# Designing a Nanobody Against a Charged, Greasy Helical Face

## The problem this site poses

The target is a bacterial transcriptional activator domain-containing protein from Streptomyces, and the stretch used here may be one domain of it.

Target sequence: MRGRPFSGADLTWAAARIQEMLVRITDVAHTLATWHRTAPRPDLTAARRVVTRGLDIDDSAEILYQDWMLIENQAGNRAGVSAAYETLRTVNQRLEIGMEGETEKVFDTIMSRTAS

The binder is a nanobody, a single antibody domain that makes contact mainly through three loops, CDR1, CDR2 and CDR3.

Starting binder sequence: QVQLQESGGGLVQAGGSLRLSCAASGRTNSIFAMGWFRQAPGKEREFVATVEFIPDPTVYADFVKGRFTLSRDNAKNMVYLQMNSLKPEDTAVYYCGADVQNGNLWNEEYYDYWGQGTQVTVSS

Structure prediction before any mutation:
Amino acid sequence: MRGRPFSGADLTWAAARIQEMLVRITDVAHTLATWHRTAPRPDLTAARRVVTRGLDIDDSAEILYQDWMLIENQAGNRAGVSAAYETLRTVNQRLEIGMEGETEKVFDTIMSRTAS
Amino acid sequence: QVQLQESGGGLVQAGGSLRLSCAASGRTNSIFAMGWFRQAPGKEREFVATVEFIPDPTVYADFVKGRFTLSRDNAKNMVYLQMNSLKPEDTAVYYCGADVQNGNLWNEEYYDYWGQGTQVTVSS
Repeated sequence: MRGRPFSGADLTWAAARIQEMLVRITDVAHTLATWHRTAPRPDLTAARRVVTRGLDIDDSAEILYQDWMLIENQAGNRAGVSAAYETLRTVNQRLEIGMEGETEKVFDTIMSRTAS
Repeated sequence: QVQLQESGGGLVQAGGSLRLSCAASGRTNSIFAMGWFRQAPGKEREFVATVEFIPDPTVYADFVKGRFTLSRDNAKNMVYLQMNSLKPEDTAVYYCGADVQNGNLWNEEYYDYWGQGTQVTVSS
């Protein structure tokens, strides 16, 4: 690779490696955030930081927005729940994709419980 | 408006197995997690295991790791606790709880609804 131009196959290989890395980073962030918020003594600050760092790397990782909403709800931060949902909606609109059903369920369950 | 009904308790020899069931009814779409706690005579109620419905992680107390398995049937709003390699110290009343707050899974105070309990007795 060093000292010669990339070919089409080299660029395809590099893109595949980058995508695999993003999936691994997202998996790690989700796992760590889940551990922090489901621990016997939850550390919601650490959970939020892990999600934020994961989203800085891949802002389209919808599972991390689900984590973010749960973290903010557990912290009692209703504005944070709405912000996470709206941020994802904006990202999905830019990507021309729909919201996952599980994401809508997370948001609706949180908001309908507090609306009563 | 969530009702919980446990079943599956009983008497078993040490080393044996039991499967506890918990059926939820009522406003089940409000449930974030369902789990099991137990209380032996003269002791505080202690956490055993719980599963979140959204998303779907399962957490276990250290003392049951590897021996108990928690599973659920989303279509029937059922949660099952498979208890293997039972020991006399597992003898207790087992309670099913439901968390509708998205709270601390380990702390009974965040579980809003409870069943009546089912007795598990493990003889030596």

Residues are numbered sequentially along each chain, not by an antibody scheme.

The site is mostly helical, and its chemistry is mixed. Leu70, Val106 and Ile110 of the target offer greasy surface, but Arg37, Asp67, Glu102, Lys105 and Arg113 place charges around it. Asn73 and Gln74 add polar groups, and a loop running through Ala39, Pro40 and Pro42 forms one border. A binder has to cover the nonpolar patches while giving the charged and polar groups suitable partners.

In the starting model, the binder's Phe32 in CDR1 covers Leu70, Thr109 and Ile110. In CDR2, Glu52 forms a salt bridge with Arg37, while Ile54, Pro55 and Pro57 rest against the helices. CDR3 reaches Arg113, Asn73 and the proline-containing loop. Both the structures and the verdicts below are computed, with binding judged from the modelled complexes and never measured in a laboratory.

Each design is compared with the reference, the best design so far. A design replaces the reference only if it is predicted to be better.

## CDR3 beside Arg113 and Asn73

Val100Leu — predicted call: no difference. The reference remains the starting binder. Val100 makes a backbone hydrogen bond to the target's Arg113; with Leu100, only a slight contact with that residue remains. Since the prediction hardly moves, this bond may contribute little in this setting.

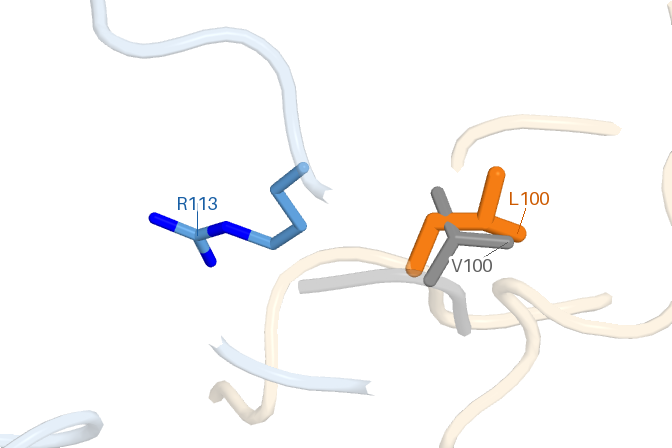
Val100Leu in close-up, with the old side chain in gray, the new one in orange and the target's Arg113 in blue. Throughout, dashed lines are the polar contacts of just the one model drawn; a bond that most other predictions lack is treated as absent in the text.

Adding Asn102Asp to the binder should make binding weaker, according to the prediction, so the reference is unchanged. Asn102 hydrogen-bonds to the target's Asn73. Asp102 keeps that bond and also rests against Gln74. The contacts therefore do not explain the result: on paper, nothing is lost.

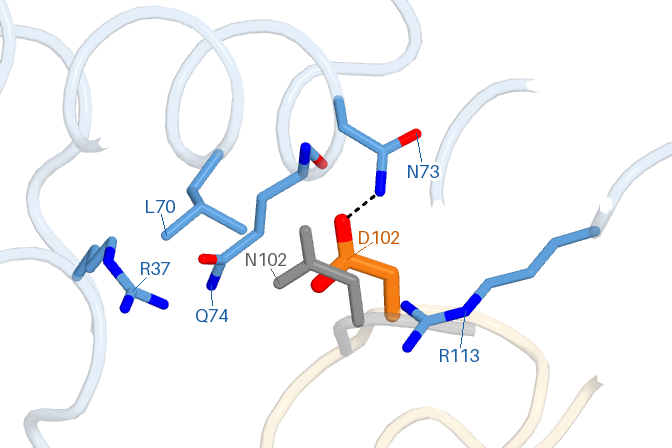
Asn102Asp in close-up, shown with the target's Arg37, Leu70, Asn73, Gln74 and Arg113.

## CDR2 over Arg37 and the Lys105–Val106 helix

It is the trio Glu52Asp, Ile54Asp and Pro55Arg that is being evaluated, and the resulting binder is predicted to be a much looser binder of the target than the reference, which stays in place. In the reference, Glu52 pairs with Arg37, Ile54 covers Lys105 and Val106, and Pro55 touches Leu70. The model cannot place the altered binder reliably, so no new contacts can be read. Putting a charged Asp where Ile54 met Val106 may hurt, but the three mutations cannot be separated here.

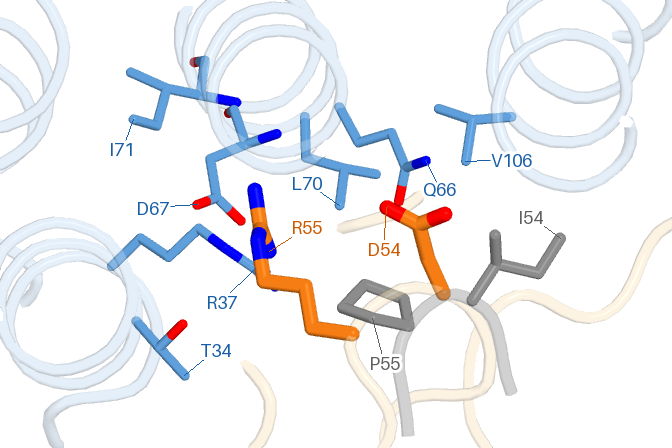
Ile54Asp and Pro55Arg laid onto the earlier design's pose, near the target's Thr34, Arg37, Gln66, Asp67, Leu70, Ile71 and Val106.

Glu52Asp on its own — predicted call: worse. The reference holds. Glu52 forms a salt bridge with the target's Arg37, whereas Asp52 makes only light contact with Arg37 and Thr38. Elsewhere, the binder's Ile54 gains contact with Leu70. The missing charge pairing may contribute to the weaker prediction, though this comparison alone cannot prove it.

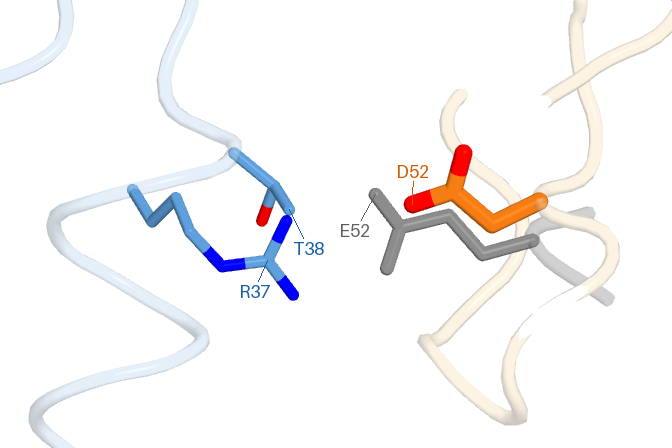
Glu52Asp in close-up, beside the target's Arg37 and Thr38.

Adding Ile54Leu, Pro57Val and Asn102Asp together should make binding tighter, by the model's estimate, and this design becomes the new reference. Leu54 keeps Ile54's contacts with Lys105 and Val106, and Val57 keeps Pro57's contact with Thr34. Asp102 changes partner: where Asn102 hydrogen-bonded to Asn73, it now forms a salt bridge with Arg37. Pro55 also meets His30, and Gly103 gains a backbone hydrogen bond to Gln74. The opposite charges of Asp102 and Arg37 may help, but the gain belongs to the group. Asn102Asp alone was predicted to be worse in the starting binder.

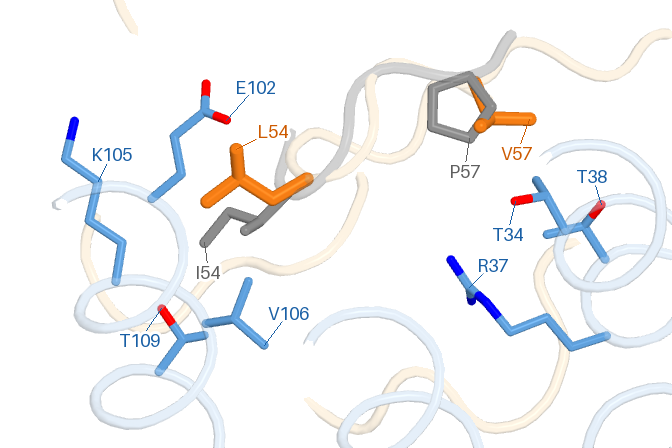
Ile54Leu and Pro57Val in close-up, among the target's Thr34, Arg37, Thr38, Glu102, Lys105, Val106 and Thr109.

It is Pro55Gln that is being evaluated next, and the resulting binder is predicted to be a tighter binder of the target than the reference, so it takes over that role. Pro55 rests on the target's His30. Gln55 instead hydrogen-bonds to both Arg37 and Asp67 and lies against Leu70, while the binder's Val57 adds contact with Thr38. Here a single mutation carries the improvement. A plausible reason is that glutamine's polar side chain can bond to charged neighbors in a way proline's cannot.

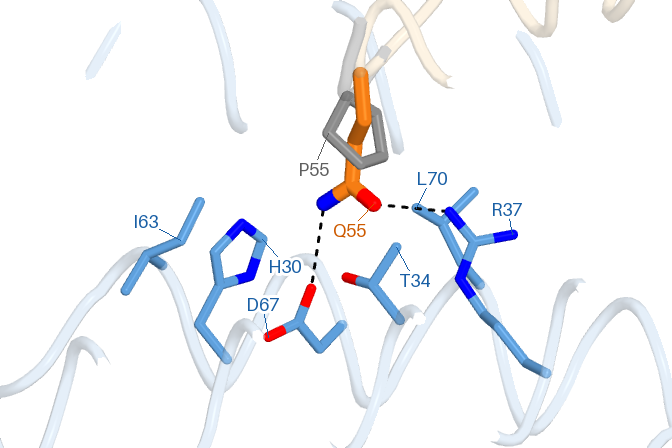
Pro55Gln in close-up, with the target's His30, Thr34, Arg37, Ile63, Asp67 and Leu70.

## Aromatic anchors and the CDR3 tip

Phe32Glu, Val57His and Trp106Leu — predicted call: much worse. The reference is retained. Before the change, Phe32 covers Thr109, Ile110 and Arg113, and Val57 sits on Thr34 and Thr38. Trp106 uses its side chain to hydrogen-bond to the backbone of Thr38 while covering Ala39 and Pro40. The altered binder has no reliable placement. Leucine has no side-chain group to replace tryptophan's hydrogen bond, which may be part of the problem, but the mutations were only tried together.

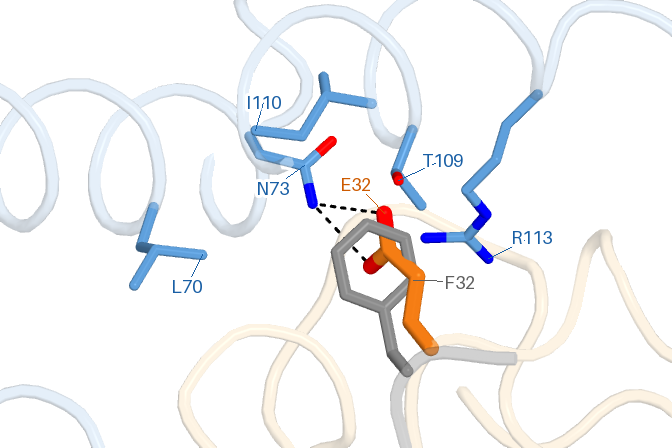
Phe32Glu in close-up, around the target's Leu70, Asn73, Thr109, Ile110 and Arg113.

Adding Gly103Arg to the binder should make binding no different, the model predicts, and the reference carries on unchanged. Gly103 makes a backbone hydrogen bond to the target's Gln74. Arg103 keeps it and adds a side-chain hydrogen bond to the backbone of the same residue. The extra bond brings no predicted benefit, perhaps because Gln74 is already engaged.

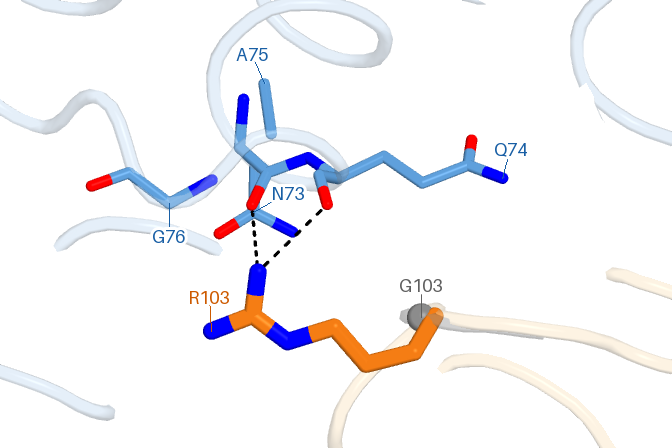
Gly103Arg in close-up, near the target's Asn73, Gln74, Ala75 and Gly76.

It is Phe32Leu, Asn104Asp and Leu105Val that are being evaluated together, and the resulting binder is predicted to be a far looser binder of the target than the reference, which stays. Leu32 makes only slight contact with Asn73, Thr109 and Arg113, where Phe32 covered Thr109, Ile110 and Arg113. Asn104 had hydrogen-bonded to the backbone of Pro40 and rested on Pro42; Asp104 grazes Pro42 and Gln74. Val105 keeps only a faint contact with Thr38, which Leu105 had covered.

The effects spread. Asp102 loses its salt bridge with Arg37, Leu54 loses Lys105, and Val57 loses Thr38. Leu54 does gain Leu70, Val59 gains Thr38, and Gln101 forms a backbone hydrogen bond to Arg113. Smaller nonpolar side chains at 32 and 105 may cover less surface, but the blame cannot be divided.

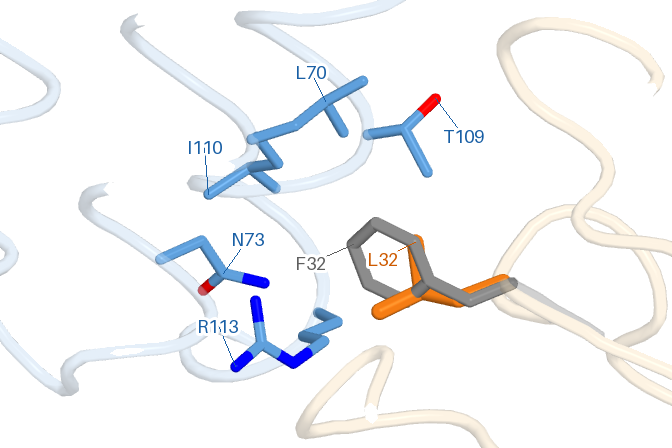
Phe32Leu in close-up, with the target's Leu70, Asn73, Thr109, Ile110 and Arg113.

## Asp102, Gln101 and the neighboring loops

Asp102Leu — predicted call: worse. The reference does not change. Asp102 forms a salt bridge with the target's Arg37, while Leu102 lightly touches Arg37, Leu70, Asn73 and Gln74. The binder also loses Leu54's contact with Lys105 and Gln101's backbone hydrogen bond to Asn73. Uncharged leucine cannot pair with Arg37, a likely contributor to this single-mutation result.

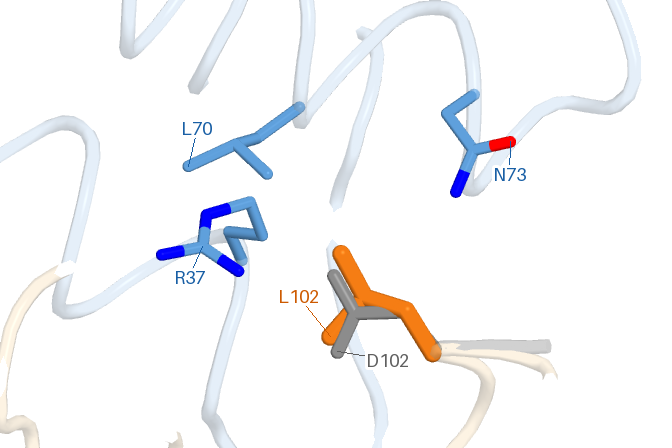
Asp102Leu in close-up, beside the target's Arg37, Leu70 and Asn73.

Adding Asn29Arg, Phe32Val and Gln101Tyr should make binding much weaker, on the model's reckoning, and the reference is kept. Position 29 makes the same slight contact with Thr109 before and after. Phe32 covers Thr109, Ile110 and Arg113, but Val32 only grazes Thr109. The backbone hydrogen bond at position 101 moves from Asn73 to Arg113. Leu54 gains Leu70 but loses Lys105 and Val106. Valine's smaller surface at 32 may matter, although the trio does not isolate it.

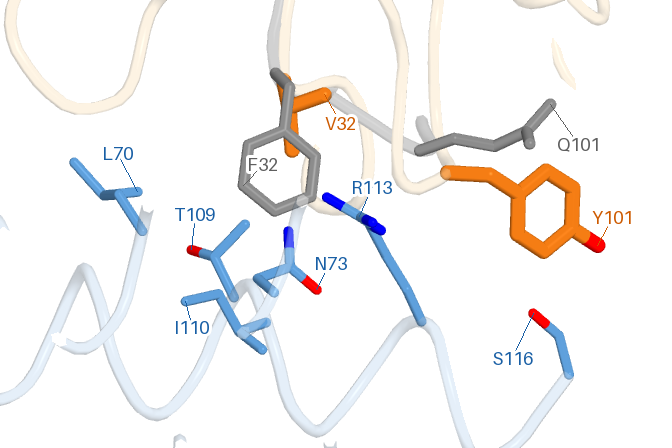
Phe32Val and Gln101Tyr in close-up, near the target's Leu70, Asn73, Thr109, Ile110, Arg113 and Ser116.

It is Leu54Gly, Val59Ala and Asn104Arg that are being evaluated, and the resulting binder is predicted to be a much looser binder of the target than the reference, which remains. Leu54 covers Lys105, Val106 and Thr109; Val59 touches Thr38 only lightly; Asn104 hydrogen-bonds to the backbone of Pro40 and rests on Pro42. No dependable arrangement emerges for the changed binder. Glycine has no side chain with which to replace leucine's coverage, a possible cause among the three.

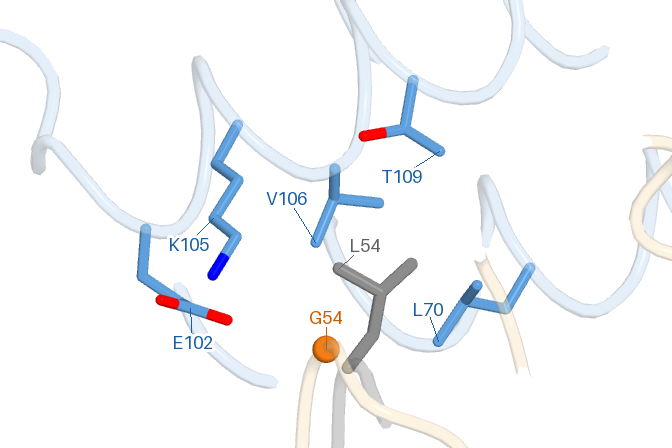
Leu54Gly in close-up, among the target's Leu70, Glu102, Lys105, Val106 and Thr109.

## Positions 52, 53 and 103

Glu52Gln, Phe53Leu and Gly103Ile — predicted call: better. This design becomes the new reference. Glu52's salt bridge with Arg37 gives way to light contact between Gln52 and the target's Arg37 and Leu70. Position 53 has no steady target contact in either version. Ile103 keeps the backbone hydrogen bond to Gln74, while Asn104 no longer rests on Pro42. These contacts do not account for the improvement, and none of the three mutations can claim it alone.

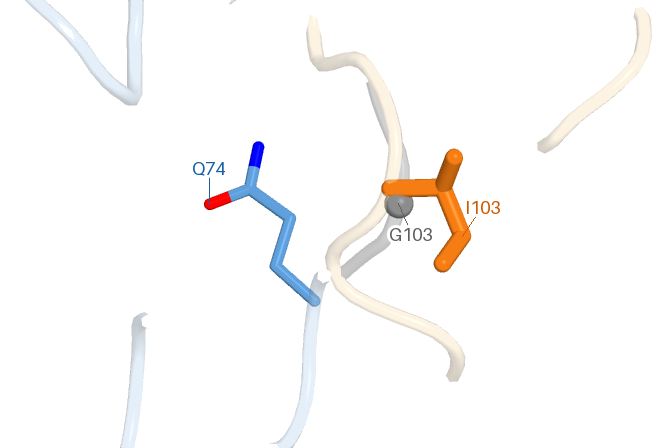
Gly103Ile in close-up, beside the target's Gln74.

## All three loops around the helical face

Adding Gln55Pro, Leu105Phe and Trp106Arg should make binding much weaker, the prediction says, so the reference stands. Gln55 hydrogen-bonds to Arg37 and Asp67 and covers Leu70. Leu105 sits on Thr38, and Trp106 hydrogen-bonds to that residue's backbone while covering Ala39 and Pro40. The new binder cannot be placed with confidence. Proline cannot supply glutamine's side-chain hydrogen bonds, which may contribute, but the other two changes may matter as well.

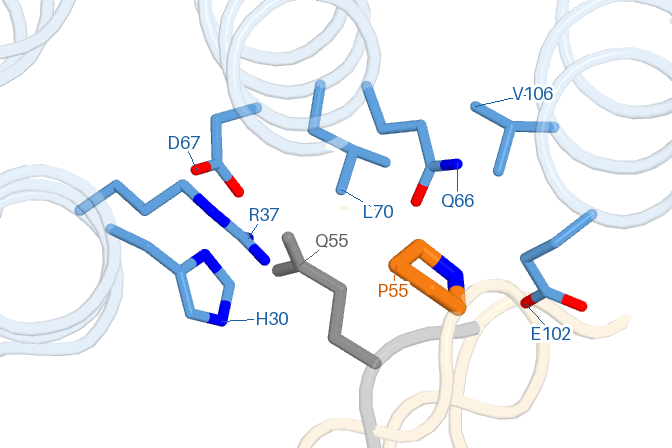
Gln55Pro in close-up, with the target's His30, Arg37, Gln66, Asp67, Leu70, Glu102 and Val106.

It is Arg27His, Phe32Asn and Leu54Phe that are being evaluated, and the resulting binder is predicted to be a looser binder of the target than the reference, which is left as it was. Arg27's side chain hydrogen-bonds to the backbone of Ser112; His27 finds no steady partner. Phe32 covers Leu70, Thr109 and Ile110, whereas Asn32 only brushes Arg113. Phe54 keeps Leu54's contacts with Lys105, Val106 and Thr109 and adds Leu70.

Gln52 gains a hydrogen bond to Arg37, and Gln55 gains one to Gln66 plus a backbone bond to Glu102. Against this, Asp102 loses its salt bridge with Arg37, and Gln101 loses its backbone bond to Asn73. Polar asparagine is a poor substitute for phenylalanine on a greasy patch, which may help explain the group's result.

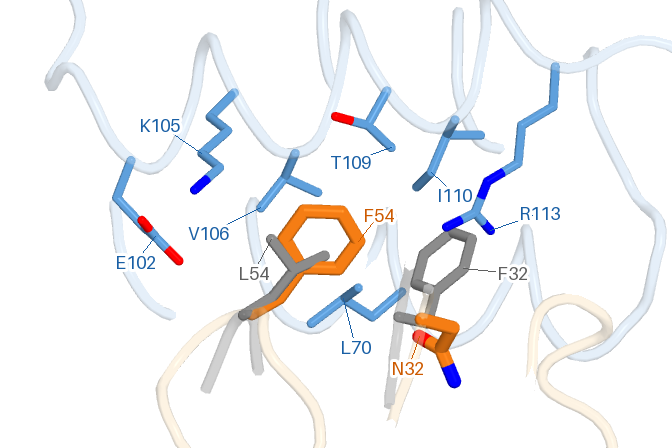
Leu54Phe and Phe32Asn in close-up, around the target's Leu70, Glu102, Lys105, Val106, Thr109, Ile110 and Arg113.

Phe32Asn, Asp102Asn and Asn104His — predicted call: much worse. The reference persists. Phe32 covers Leu70, Thr109 and Ile110, Asp102 forms a salt bridge with Arg37, and Asn104 hydrogen-bonds to the backbone of Pro40. With all three replaced, the model settles on no trustworthy pose. Neutral Asn102 cannot form the salt bridge, one possible factor in a result the three share.

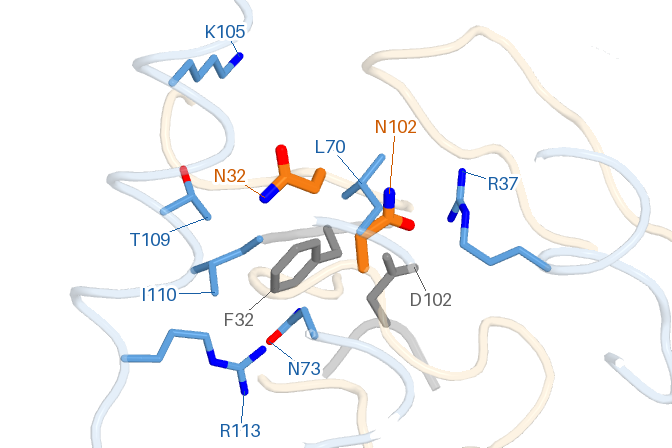
Phe32Asn and Asp102Asn in close-up, near the target's Arg37, Leu70, Asn73, Lys105, Thr109, Ile110 and Arg113.

Adding Ser30Ala, Ile31Leu and Leu54Tyr should make binding weaker, as modelled, and the reference is not replaced. Ala30 keeps a slight contact with Thr109 but loses Ser30's touch on Ser112, and Leu31 loses Ile31's light contact with Thr109. Tyr54 rests on Val106 alone, where Leu54 also covered Lys105 and Thr109.

Gln52 gains a hydrogen bond to Arg37, while Gln55 gains one to Gln66 and a backbone bond to Glu102. However, Gln55 leaves Leu70, and Asp102 loses its salt bridge with Arg37. The lost coverage at 54 may outweigh the new polar contacts, but this remains a group effect.

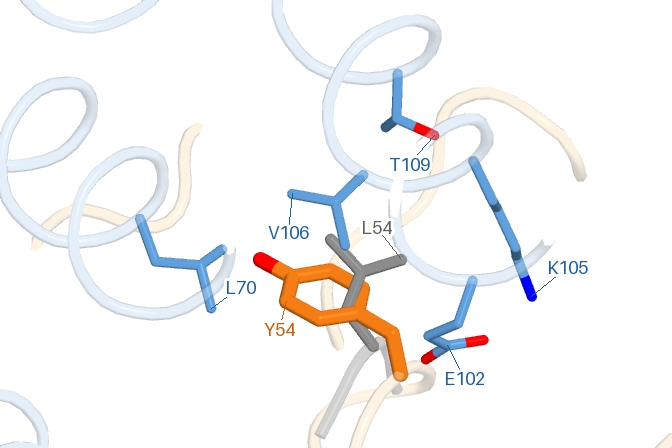
Leu54Tyr in close-up, among the target's Leu70, Glu102, Lys105, Val106 and Thr109.

It is Gln52Asp that is being evaluated, and the resulting binder is predicted to be a looser binder of the target than the reference, which therefore stays. Gln52 only lightly touches Arg37 and Leu70, while Asp52 forms a salt bridge with Arg37. The contacts alone would suggest a gain, so they do not explain the result. One possibility is that a second acid adds little where Asp102 already pairs with Arg37.

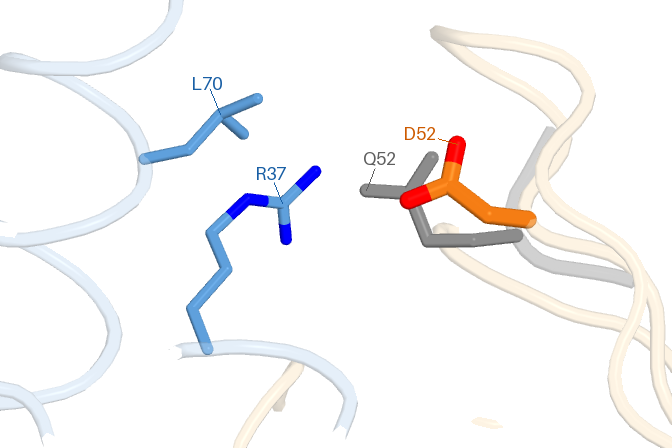
Gln52Asp in close-up, beside the target's Arg37 and Leu70.

## What this target wants from a binder

The overall best is the reference that came from Glu52Gln, Phe53Leu and Gly103Ile, built on the earlier accepted changes. It is predicted to be far better than the starting binder.

Final binder sequence: QVQLQESGGGLVQAGGSLRLSCAASGRTNSIFAMGWFRQAPGKEREFVATVQLLQDVTVYADFVKGRFTLSRDNAKNMVYLQMNSLKPEDTAVYYCGADVQDINLWNEEYYDYWGQGTQVTVSS

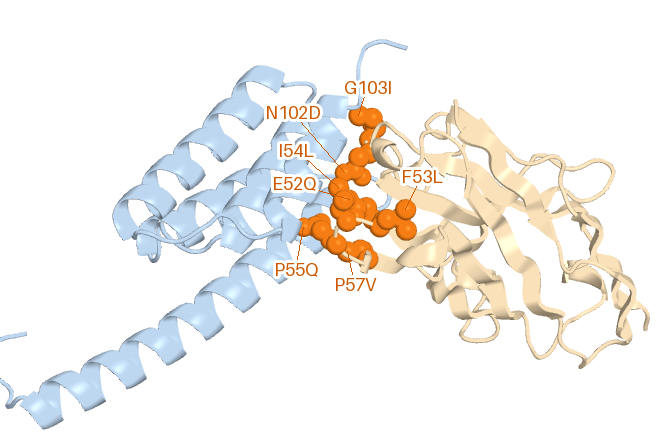
The whole final complex, with the target in pale blue, the binder in pale orange and the side chains that differ from the start as orange spheres.

The predictions favor a nonpolar core with well-placed polar partners around it. At position 32, they favor keeping phenylalanine over Leu70, Thr109 and Ile110: every design that replaced it was predicted to be worse, though always alongside other mutations. At 54, leucine suits the surface formed by Lys105, Val106 and Thr109. Designs with Asp, Gly, Phe or Tyr there all fell behind, again only in groups, so neither extra size nor added polarity has shown a benefit.

Position 55 gives the clearest lesson. Glutamine was better than proline in a direct comparison, with hydrogen bonds to Arg37 and Asp67 and contact with Leu70. At 102, an acid facing Arg37 is favored over leucine in the improved binder. Its value depends on context, however, because Asn102Asp alone looked worse at the start.

Position 52 warns against counting salt bridges. Aspartate was predicted to be worse than glutamate in one setting and worse than glutamine in another, even though it paired with Arg37 in the second. Position 103 seems more tolerant: its backbone meets Gln74 whether the residue is Gly, Arg or Ile.

Along the proline-containing loop, the predictions favor keeping Asn104, Leu105 and Trp106, which engage Pro40, Thr38 and Ala39. Every group that altered any of them was predicted to be much worse, but no single mutation isolates their separate roles. The safest reading is to preserve these anchors, avoid placing charge or polarity on the greasy patch, and test changes singly before trusting any one explanation.